The target is the flagellar protein FlgN from Pseudomonadota.

Target sequence: MKRADAVLRLVRDMHSDAAAYRDLRTLLDAQFDAAVRHDAVAVRDIAGHIAESVERLDARRVLRVRLVTQLFGADARMDSMFDAMATDNGVRCRALWQELEEHVVECKRLNARNCALMSDQYEIMTRLLHGEDQTYAPA

Starting nanobody sequence: QVQLVESGGGLVQAGGSLRLSCAASGFTFSTSVIAWYRQAPGKEREWVAAIFSSGGYTKYADSVKGRFTISRDNAKNTVYLQMNSLKPEDTAVYYCYVIQYPSYWGQGTQVTVSA

Co-folded model of the target and the binder:
Amino acid sequence: MKRADAVLRLVRDMHSDAAAYRDLRTLLDAQFDAAVRHDAVAVRDIAGHIAESVERLDARRVLRVRLVTQLFGADARMDSMFDAMATDNGVRCRALWQELEEHVVECKRLNARNCALMSDQYEIMTRLLHGEDQTYAPA
Amino acid sequence: QVQLVESGGGLVQAGGSLRLSCAASGFTFSTSVIAWYRQAPGKEREWVAAIFSSGGYTKYADSVKGRFTISRDNAKNTVYLQMNSLKPEDTAVYYCYVIQYPSYWGQGTQVTVSA
Repeated sequence: MKRADAVLRLVRDMHSDAAAYRDLRTLLDAQFDAAVRHDAVAVRDIAGHIAESVERLDARRVLRVRLVTQLFGADARMDSMFDAMATDNGVRCRALWQELEEHVVECKRLNARNCALMSDQYEIMTRLLHGEDQTYAPA
Repeated sequence: QVQLVESGGGLVQAGGSLRLSCAASGFTFSTSVIAWYRQAPGKEREWVAAIFSSGGYTKYADSVKGRFTISRDNAKNTVYLQMNSLKPEDTAVYYCYVIQYPSYWGQGTQVTVSA
């Protein structure tokens, strides 16, 4: 594959990945809303869609890393690709990459928020069900 | 093979209403997540609303919450967007979108809201 063709593929793939991370933000927000409302069926349904999206995005990340490595060497970074592009194209591509990184950071924040909510609900339910039996035990 | 066909767009005065439809084929509609996006002139596409497979759970962008209602009819493989209290800011091409792999876009339907 010629270097120019590989760079065009990387740019196209980054557009698709940014869209997929945006969809993942939508799914994570929907899961939070469902969890707050105690809609267990919706939470489970949305979790299935999240798992499918994460699996796909991880596979695309692996392919992206492999292609960058093939073009620019084992220690290459995305900056290596941007630096190899004409100035105007490099600027637009850096902006797209920054957008993708911002989506990833936000997805991590949203996932941590969702996990914390579900853990808090689990802890509260566990204390209720175990009741005073735990406080009755000889200290 | 996946097709999403939007309809129901048009010209309407501010404060008016429109109902958009998205007819779907070529995938398992009843288990899919369907969304509406819109793109105003000179702007990027933005998410508007989504409806999930699990009994009609819905989510809306803040800019349309309380004015727009997304619904689905699994028997007709159709998603609807009821748009009430329309504002000039709602002027855009509205796209139906399925969240799946691979994802698919409809062709779009124009909505124009005059002052």

All structures and binding effects described here come from computational prediction, not from measurement.

## Trial 1: F52E, S54T, Y57F

The CDR2 mutations F52E, S54T and Y57F are together predicted to weaken binding. They trade an aromatic ring for an acid, add a methyl group and remove a hydroxyl. Neither the starting nanobody nor this variant can be placed reliably on FlgN, so contacts cannot explain the difference. The start remains the running best.

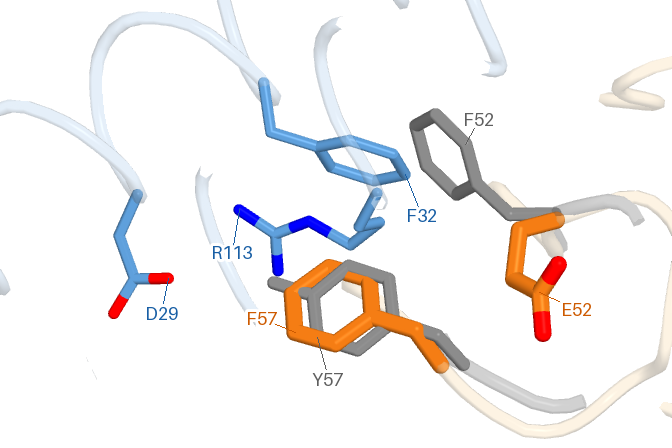
Y57F and F52E near target D29, F32 and R113, with the old binder laid onto the new pose (old side chains gray, new ones orange, target residues blue). Here and below, any dashes link polar atoms that lie close in one sampled model; the text counts only contacts that most of the models share.

## Trial 2: S53G, Y97D

The calculation disfavors S53G with Y97D. Glycine makes CDR2 more flexible, while aspartate replaces a large CDR3 ring with a short, charged group. The binding mode stays uncertain, and neither mutation is kept.

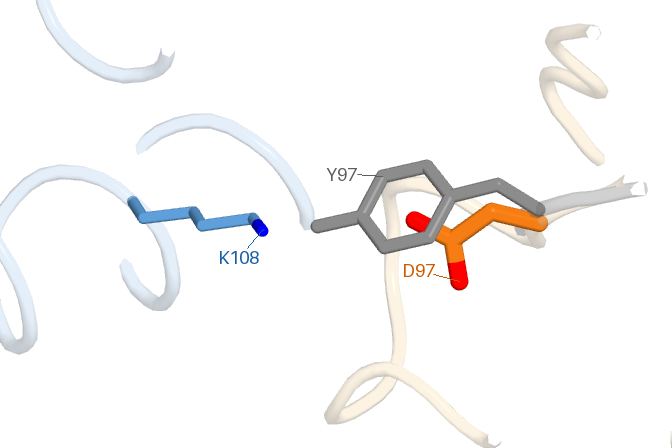
Y97D near target K108, with the old binder superposed on the new pose.

## Trial 3: V33I, Y57K, Y101I

With V33I, Y57K and Y101I, one in each CDR, the nanobody is predicted to bind worse than the start. Two tyrosines go at once, but without a trustworthy model of the complex, the loss cannot be traced to any interaction.

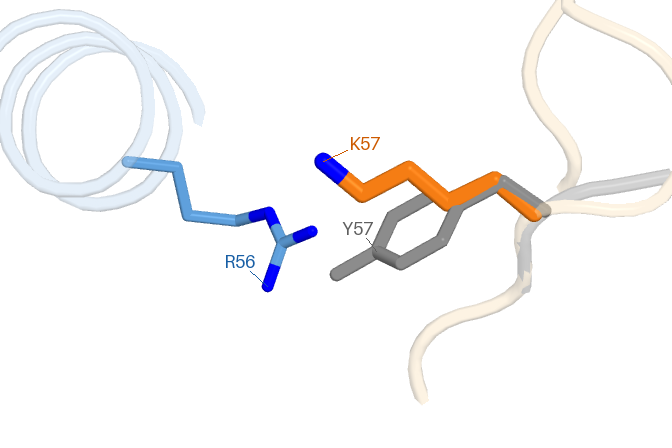
Y57K beside target R56, with the old binder overlaid on the new pose.

## Trial 4: F52L, Y97F

F52L in CDR2 and Y97F in CDR3 are also disfavored relative to the start. Both are fairly conservative changes that leave a hydrophobic side chain, and the nanobody still finds no well-defined position.

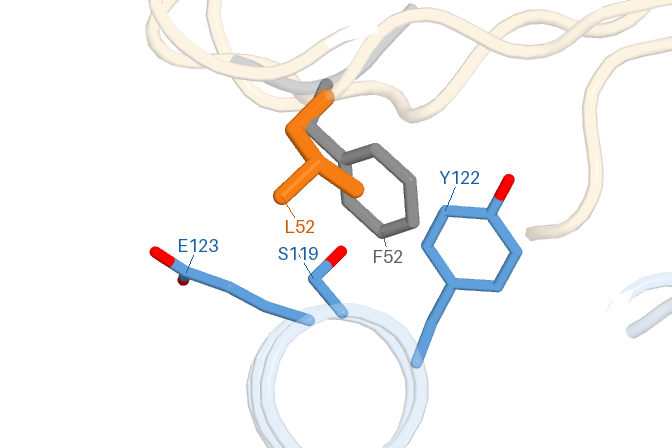
F52L near target S119, Y122 and E123, with the old binder aligned to the new pose.

## Trial 5: F52I, Y57R

Pairing F52I with Y57R is predicted to weaken binding. A branched aliphatic group and a long cation replace two CDR2 rings. The placement is too uncertain to say why this fares worse, and the pair is dropped.

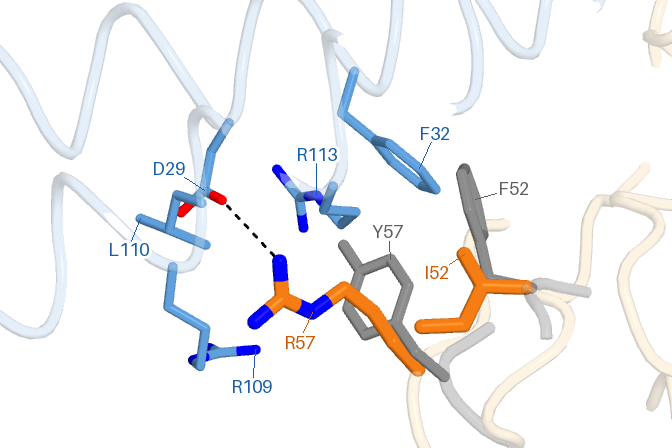
Y57R and F52I near target D29, F32, R109 and R113, with the old binder laid onto the new pose.

## Trial 6: S53K, S54D

S53K and S54D are disfavored by the calculation. They put opposite charges side by side in CDR2 where two small serines sat. No dependable pose shows a partner for either charge, and the serines stay.

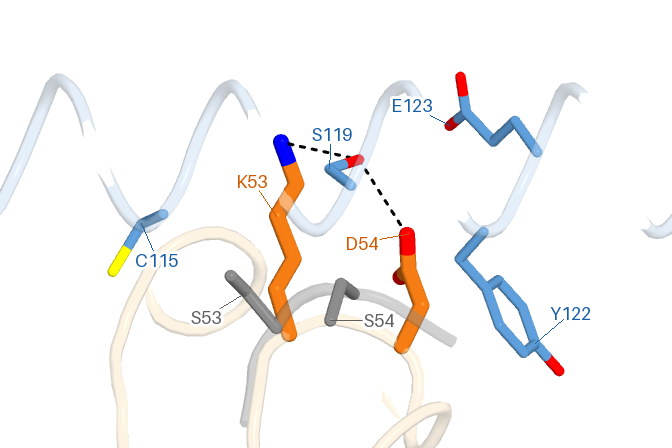
S54D and S53K near target C115, S119, Y122 and E123, with the old binder superposed on the new pose.

## Trial 7: V33E, F52I, Y101D

The variant carrying V33E, F52I and Y101D is predicted to bind worse. It adds acids to CDR1 and CDR3 and removes two rings, again with no credible interface to interpret. The starting sequence is still the running best.

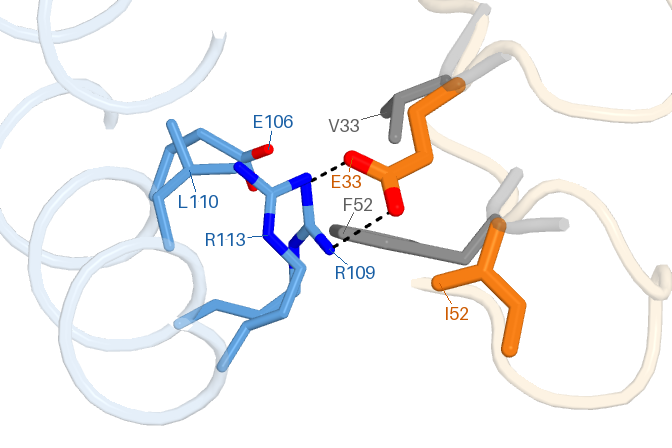
F52I and V33E near target E106, R109, L110 and R113, with the old binder overlaid on the new pose.

## Trial 8: Y97H, I99M, Q100T

Changing CDR3 with Y97H, I99M and Q100T is predicted to strengthen binding greatly, and this becomes the running best. The nanobody now takes a defined position against the FlgN helices. Its H97 hydrogen bonds to target D23, and its M99 lies against target D23, T26 and L27. Binder T100 has no lasting contact.

Histidine plausibly offers the aspartate a donor at a suitable distance, while flexible, unbranched methionine may follow the helix surface better than isoleucine. The three mutations arrive together, however, so none can take the credit alone.

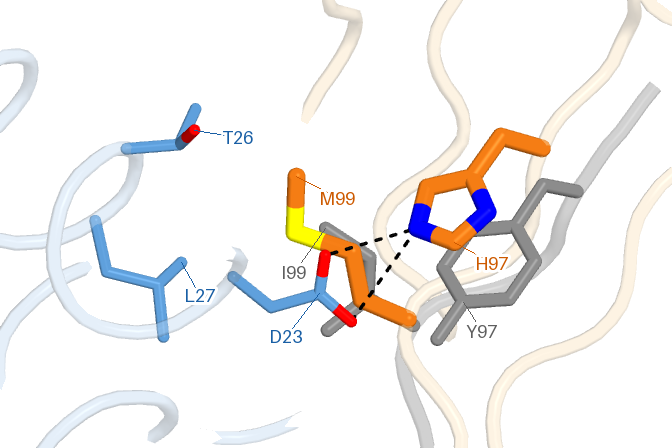
I99M and Y97H with target D23, T26 and L27.

## Trial 9: Y57F, S103R

The calculation favors Y57F in CDR2 with S103R in CDR3, and both are carried forward. Binder Y57 hydrogen bonds to the backbone of target A30 and touches target A34, A42 and I46. Phenylalanine gives up that bond but keeps those neighbors, and also rests against target A30, D33 and R37. A patch this rich in alanine and isoleucine should suit a nonpolar ring.

Binder S103 only grazes target A19 and D23. The longer arginine forms a salt bridge with D23, hydrogen bonds to the A19 backbone and lies along target A19 and A20.

Elsewhere, binder Y37 gains a hydrogen bond to target D23, and binder T100 meets target H49. Binder H97 loses its packing against D23, and binder Y101 lets go of target S16 and D17. Either mutation, or this wider adjustment, could account for the gain.

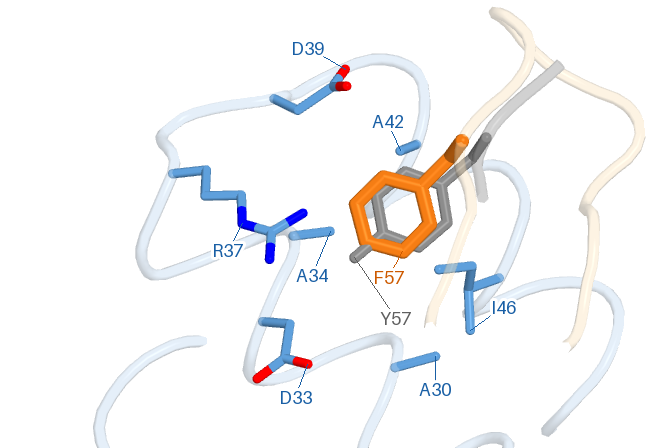
Y57F among target A30, D33, A34, R37, A42 and I46.

## Trial 10: F52L, F57S

F52L and F57S together are predicted to weaken binding sharply, so both phenylalanines stay. In the running best, binder F52 covers target L27, A30 and I46, sharing the last two with binder F57. With leucine and serine in their place, the complex loses its defined arrangement. The likely reason is that the smaller side chains leave this hydrophobic patch poorly covered, although their separate costs are unknown.

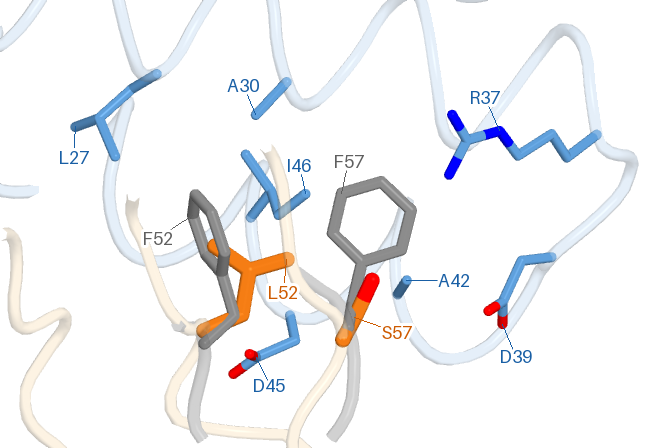
F57S and F52L near target L27, A30, A42 and I46, with the variant laid onto the earlier design's pose.

## Trial 11: T31S, K59T

T31S in CDR1 with K59T in CDR2 is strongly disfavored, leaving the running best unchanged. Binder T31 only brushes target H49, whereas binder K59 lies across target D29 and A30 and forms a salt bridge with target D33. The variant cannot be placed reliably. Threonine has neither lysine's reach nor its charge, which makes K59T the likelier cause, though it is not tested alone.

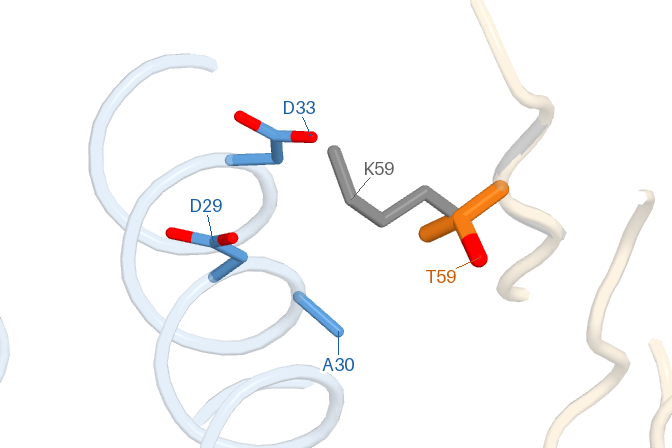
K59T beside target D29, A30 and D33, with the variant superposed on the earlier design's pose.

## Trial 12: S53R, T100V

With S53R and T100V, the nanobody is predicted to bind better and becomes the running best. In CDR2, the hydrogen bond from binder S53 to target D45 gives way to an arginine that both lies against that acid and forms a salt bridge with it. In CDR3, T100 touches target H49, while the similarly shaped but nonpolar valine meets target E52 and S53.

Binder R103 loses its hydrogen bond and packing with target A19. The new charge pair, the shifted valine contacts or both apparently outweigh that loss.

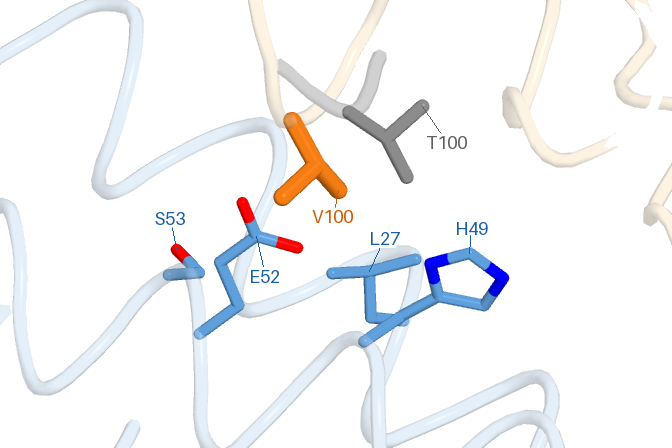
T100V with target L27, H49, E52 and S53.

## Trial 13: F57K, K59E

Predicted binding is far weaker after F57K and K59E, and neither is kept. The first puts a charge where binder F57 covers a largely nonpolar patch. The second reverses the charge that pairs with target D33, close to the equally acidic target D29.

The modelled nanobody adopts a different pose. Its K57 has no consistent partner, while its E59 touches target F32 and forms salt bridges with target R109 and R113. These new pairs apparently do not make up for leaving the earlier arrangement.

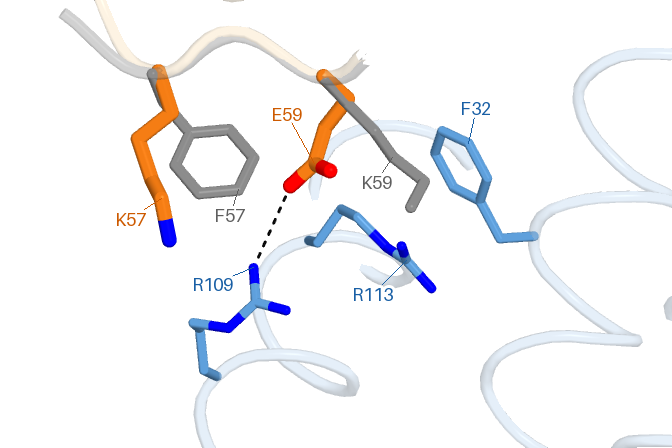
F57K and K59E with target F32, R109 and R113, the old binder overlaid on the new pose.

## Trial 14: M99A, Y101K

The calculation strongly disfavors the CDR3 pair M99A and Y101K, so the running best stands. Alanine is probably too short to replace binder M99 against target D23, T26 and L27. Binder Y101 leans on target R56, where lysine would swap an aromatic face for a like charge. Either change could explain why the variant has no settled binding mode.

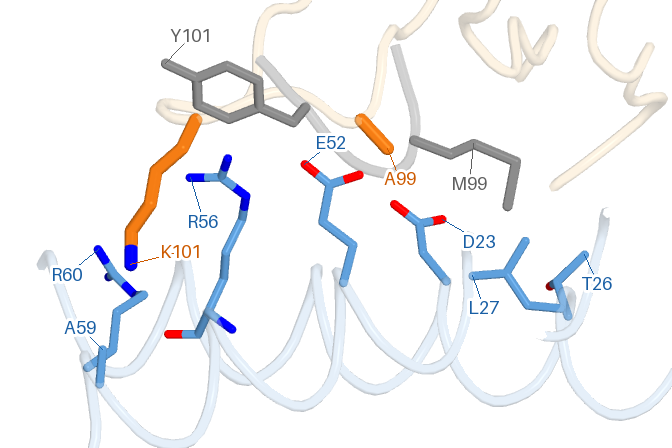
M99A and Y101K near target D23, T26, L27 and R56, with the variant laid onto the earlier design's pose.

## Trial 15: S54A, H97R, R103K

Combining S54A, H97R and R103K gives a design predicted to bind much worse, and all three are discarded. Binder position 54 makes no persistent contact as serine or alanine. Binder R97 replaces the histidine's hydrogen bond to target D23 with a salt bridge, but binder K103 retains neither the arginine's bridge to D23 nor its contact with target A20.

Binder Y37 gains packing against D23, and binder V100 gains a backbone hydrogen bond to target R56, without rescuing the result. One reading is that R97 competes for the aspartate while lysine, lacking arginine's broad guanidinium group, fails to hold on.

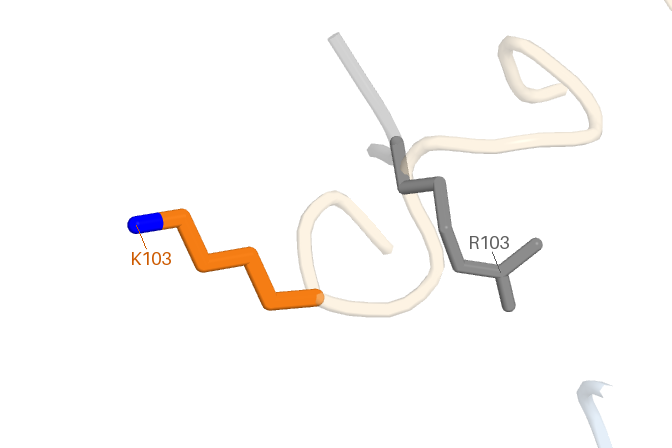
R103K, with the old binder aligned to the new pose and no target residue close enough to draw.

## The overall best design

The best design comes from trial 12 and is predicted to bind far better than the start, with a confidently modelled interface. It carries S53R, Y57F, Y97H, I99M, Q100V (by way of threonine) and S103R.

Final sequence: QVQLVESGGGLVQAGGSLRLSCAASGFTFSTSVIAWYRQAPGKEREWVAAIFRSGGFTKYADSVKGRFTISRDNAKNTVYLQMNSLKPEDTAVYYCHVMVYPRYWGQGTQVTVSA

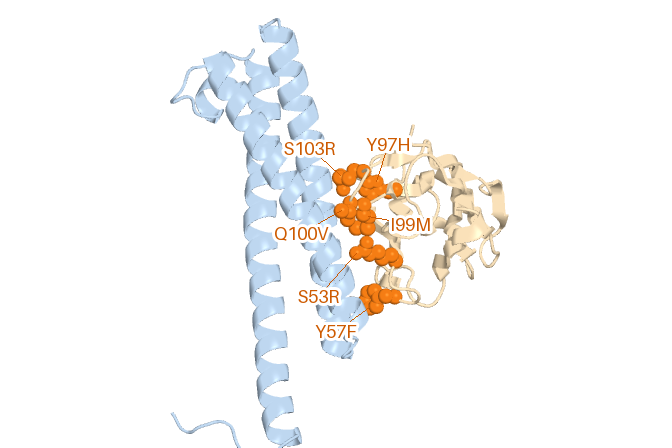
The whole final complex, with the target pale blue, the binder pale orange and side chains that differ from the start as orange spheres.

## What FlgN wants from a binder

The predictions favor substantial hydrophobic side chains over the target's helical patch of L27, A30, A34, A42 and I46. Binder F52 and F57 cover it, and binder M99 extends the coverage to target T26 and D23. Further packing comes from binder V33 on target H49, framework W47 on target T26, binder V100 on target E52 and S53, and binder Y101 on target R56.

Around that patch, they favor cations and hydrogen bond donors facing the target's acids. Binder R53 pairs with target D45, binder K59 pairs with target D33, and binder Y37, H97 and R103 converge on target D23.

The calculation disfavors variants that shrink the hydrophobic residues at binder positions 52, 57 and 99, put lysine at 57 or 101, or remove or reverse the charge at 59. It also disfavors replacing H97 and R103 with arginine and lysine, so extra positive charge near an acid is not enough in itself. Every trial changes several residues, so these preferences are inferred from combinations, but together they favor keeping the nonpolar patch covered and giving the surrounding acids partners of suitable length and shape.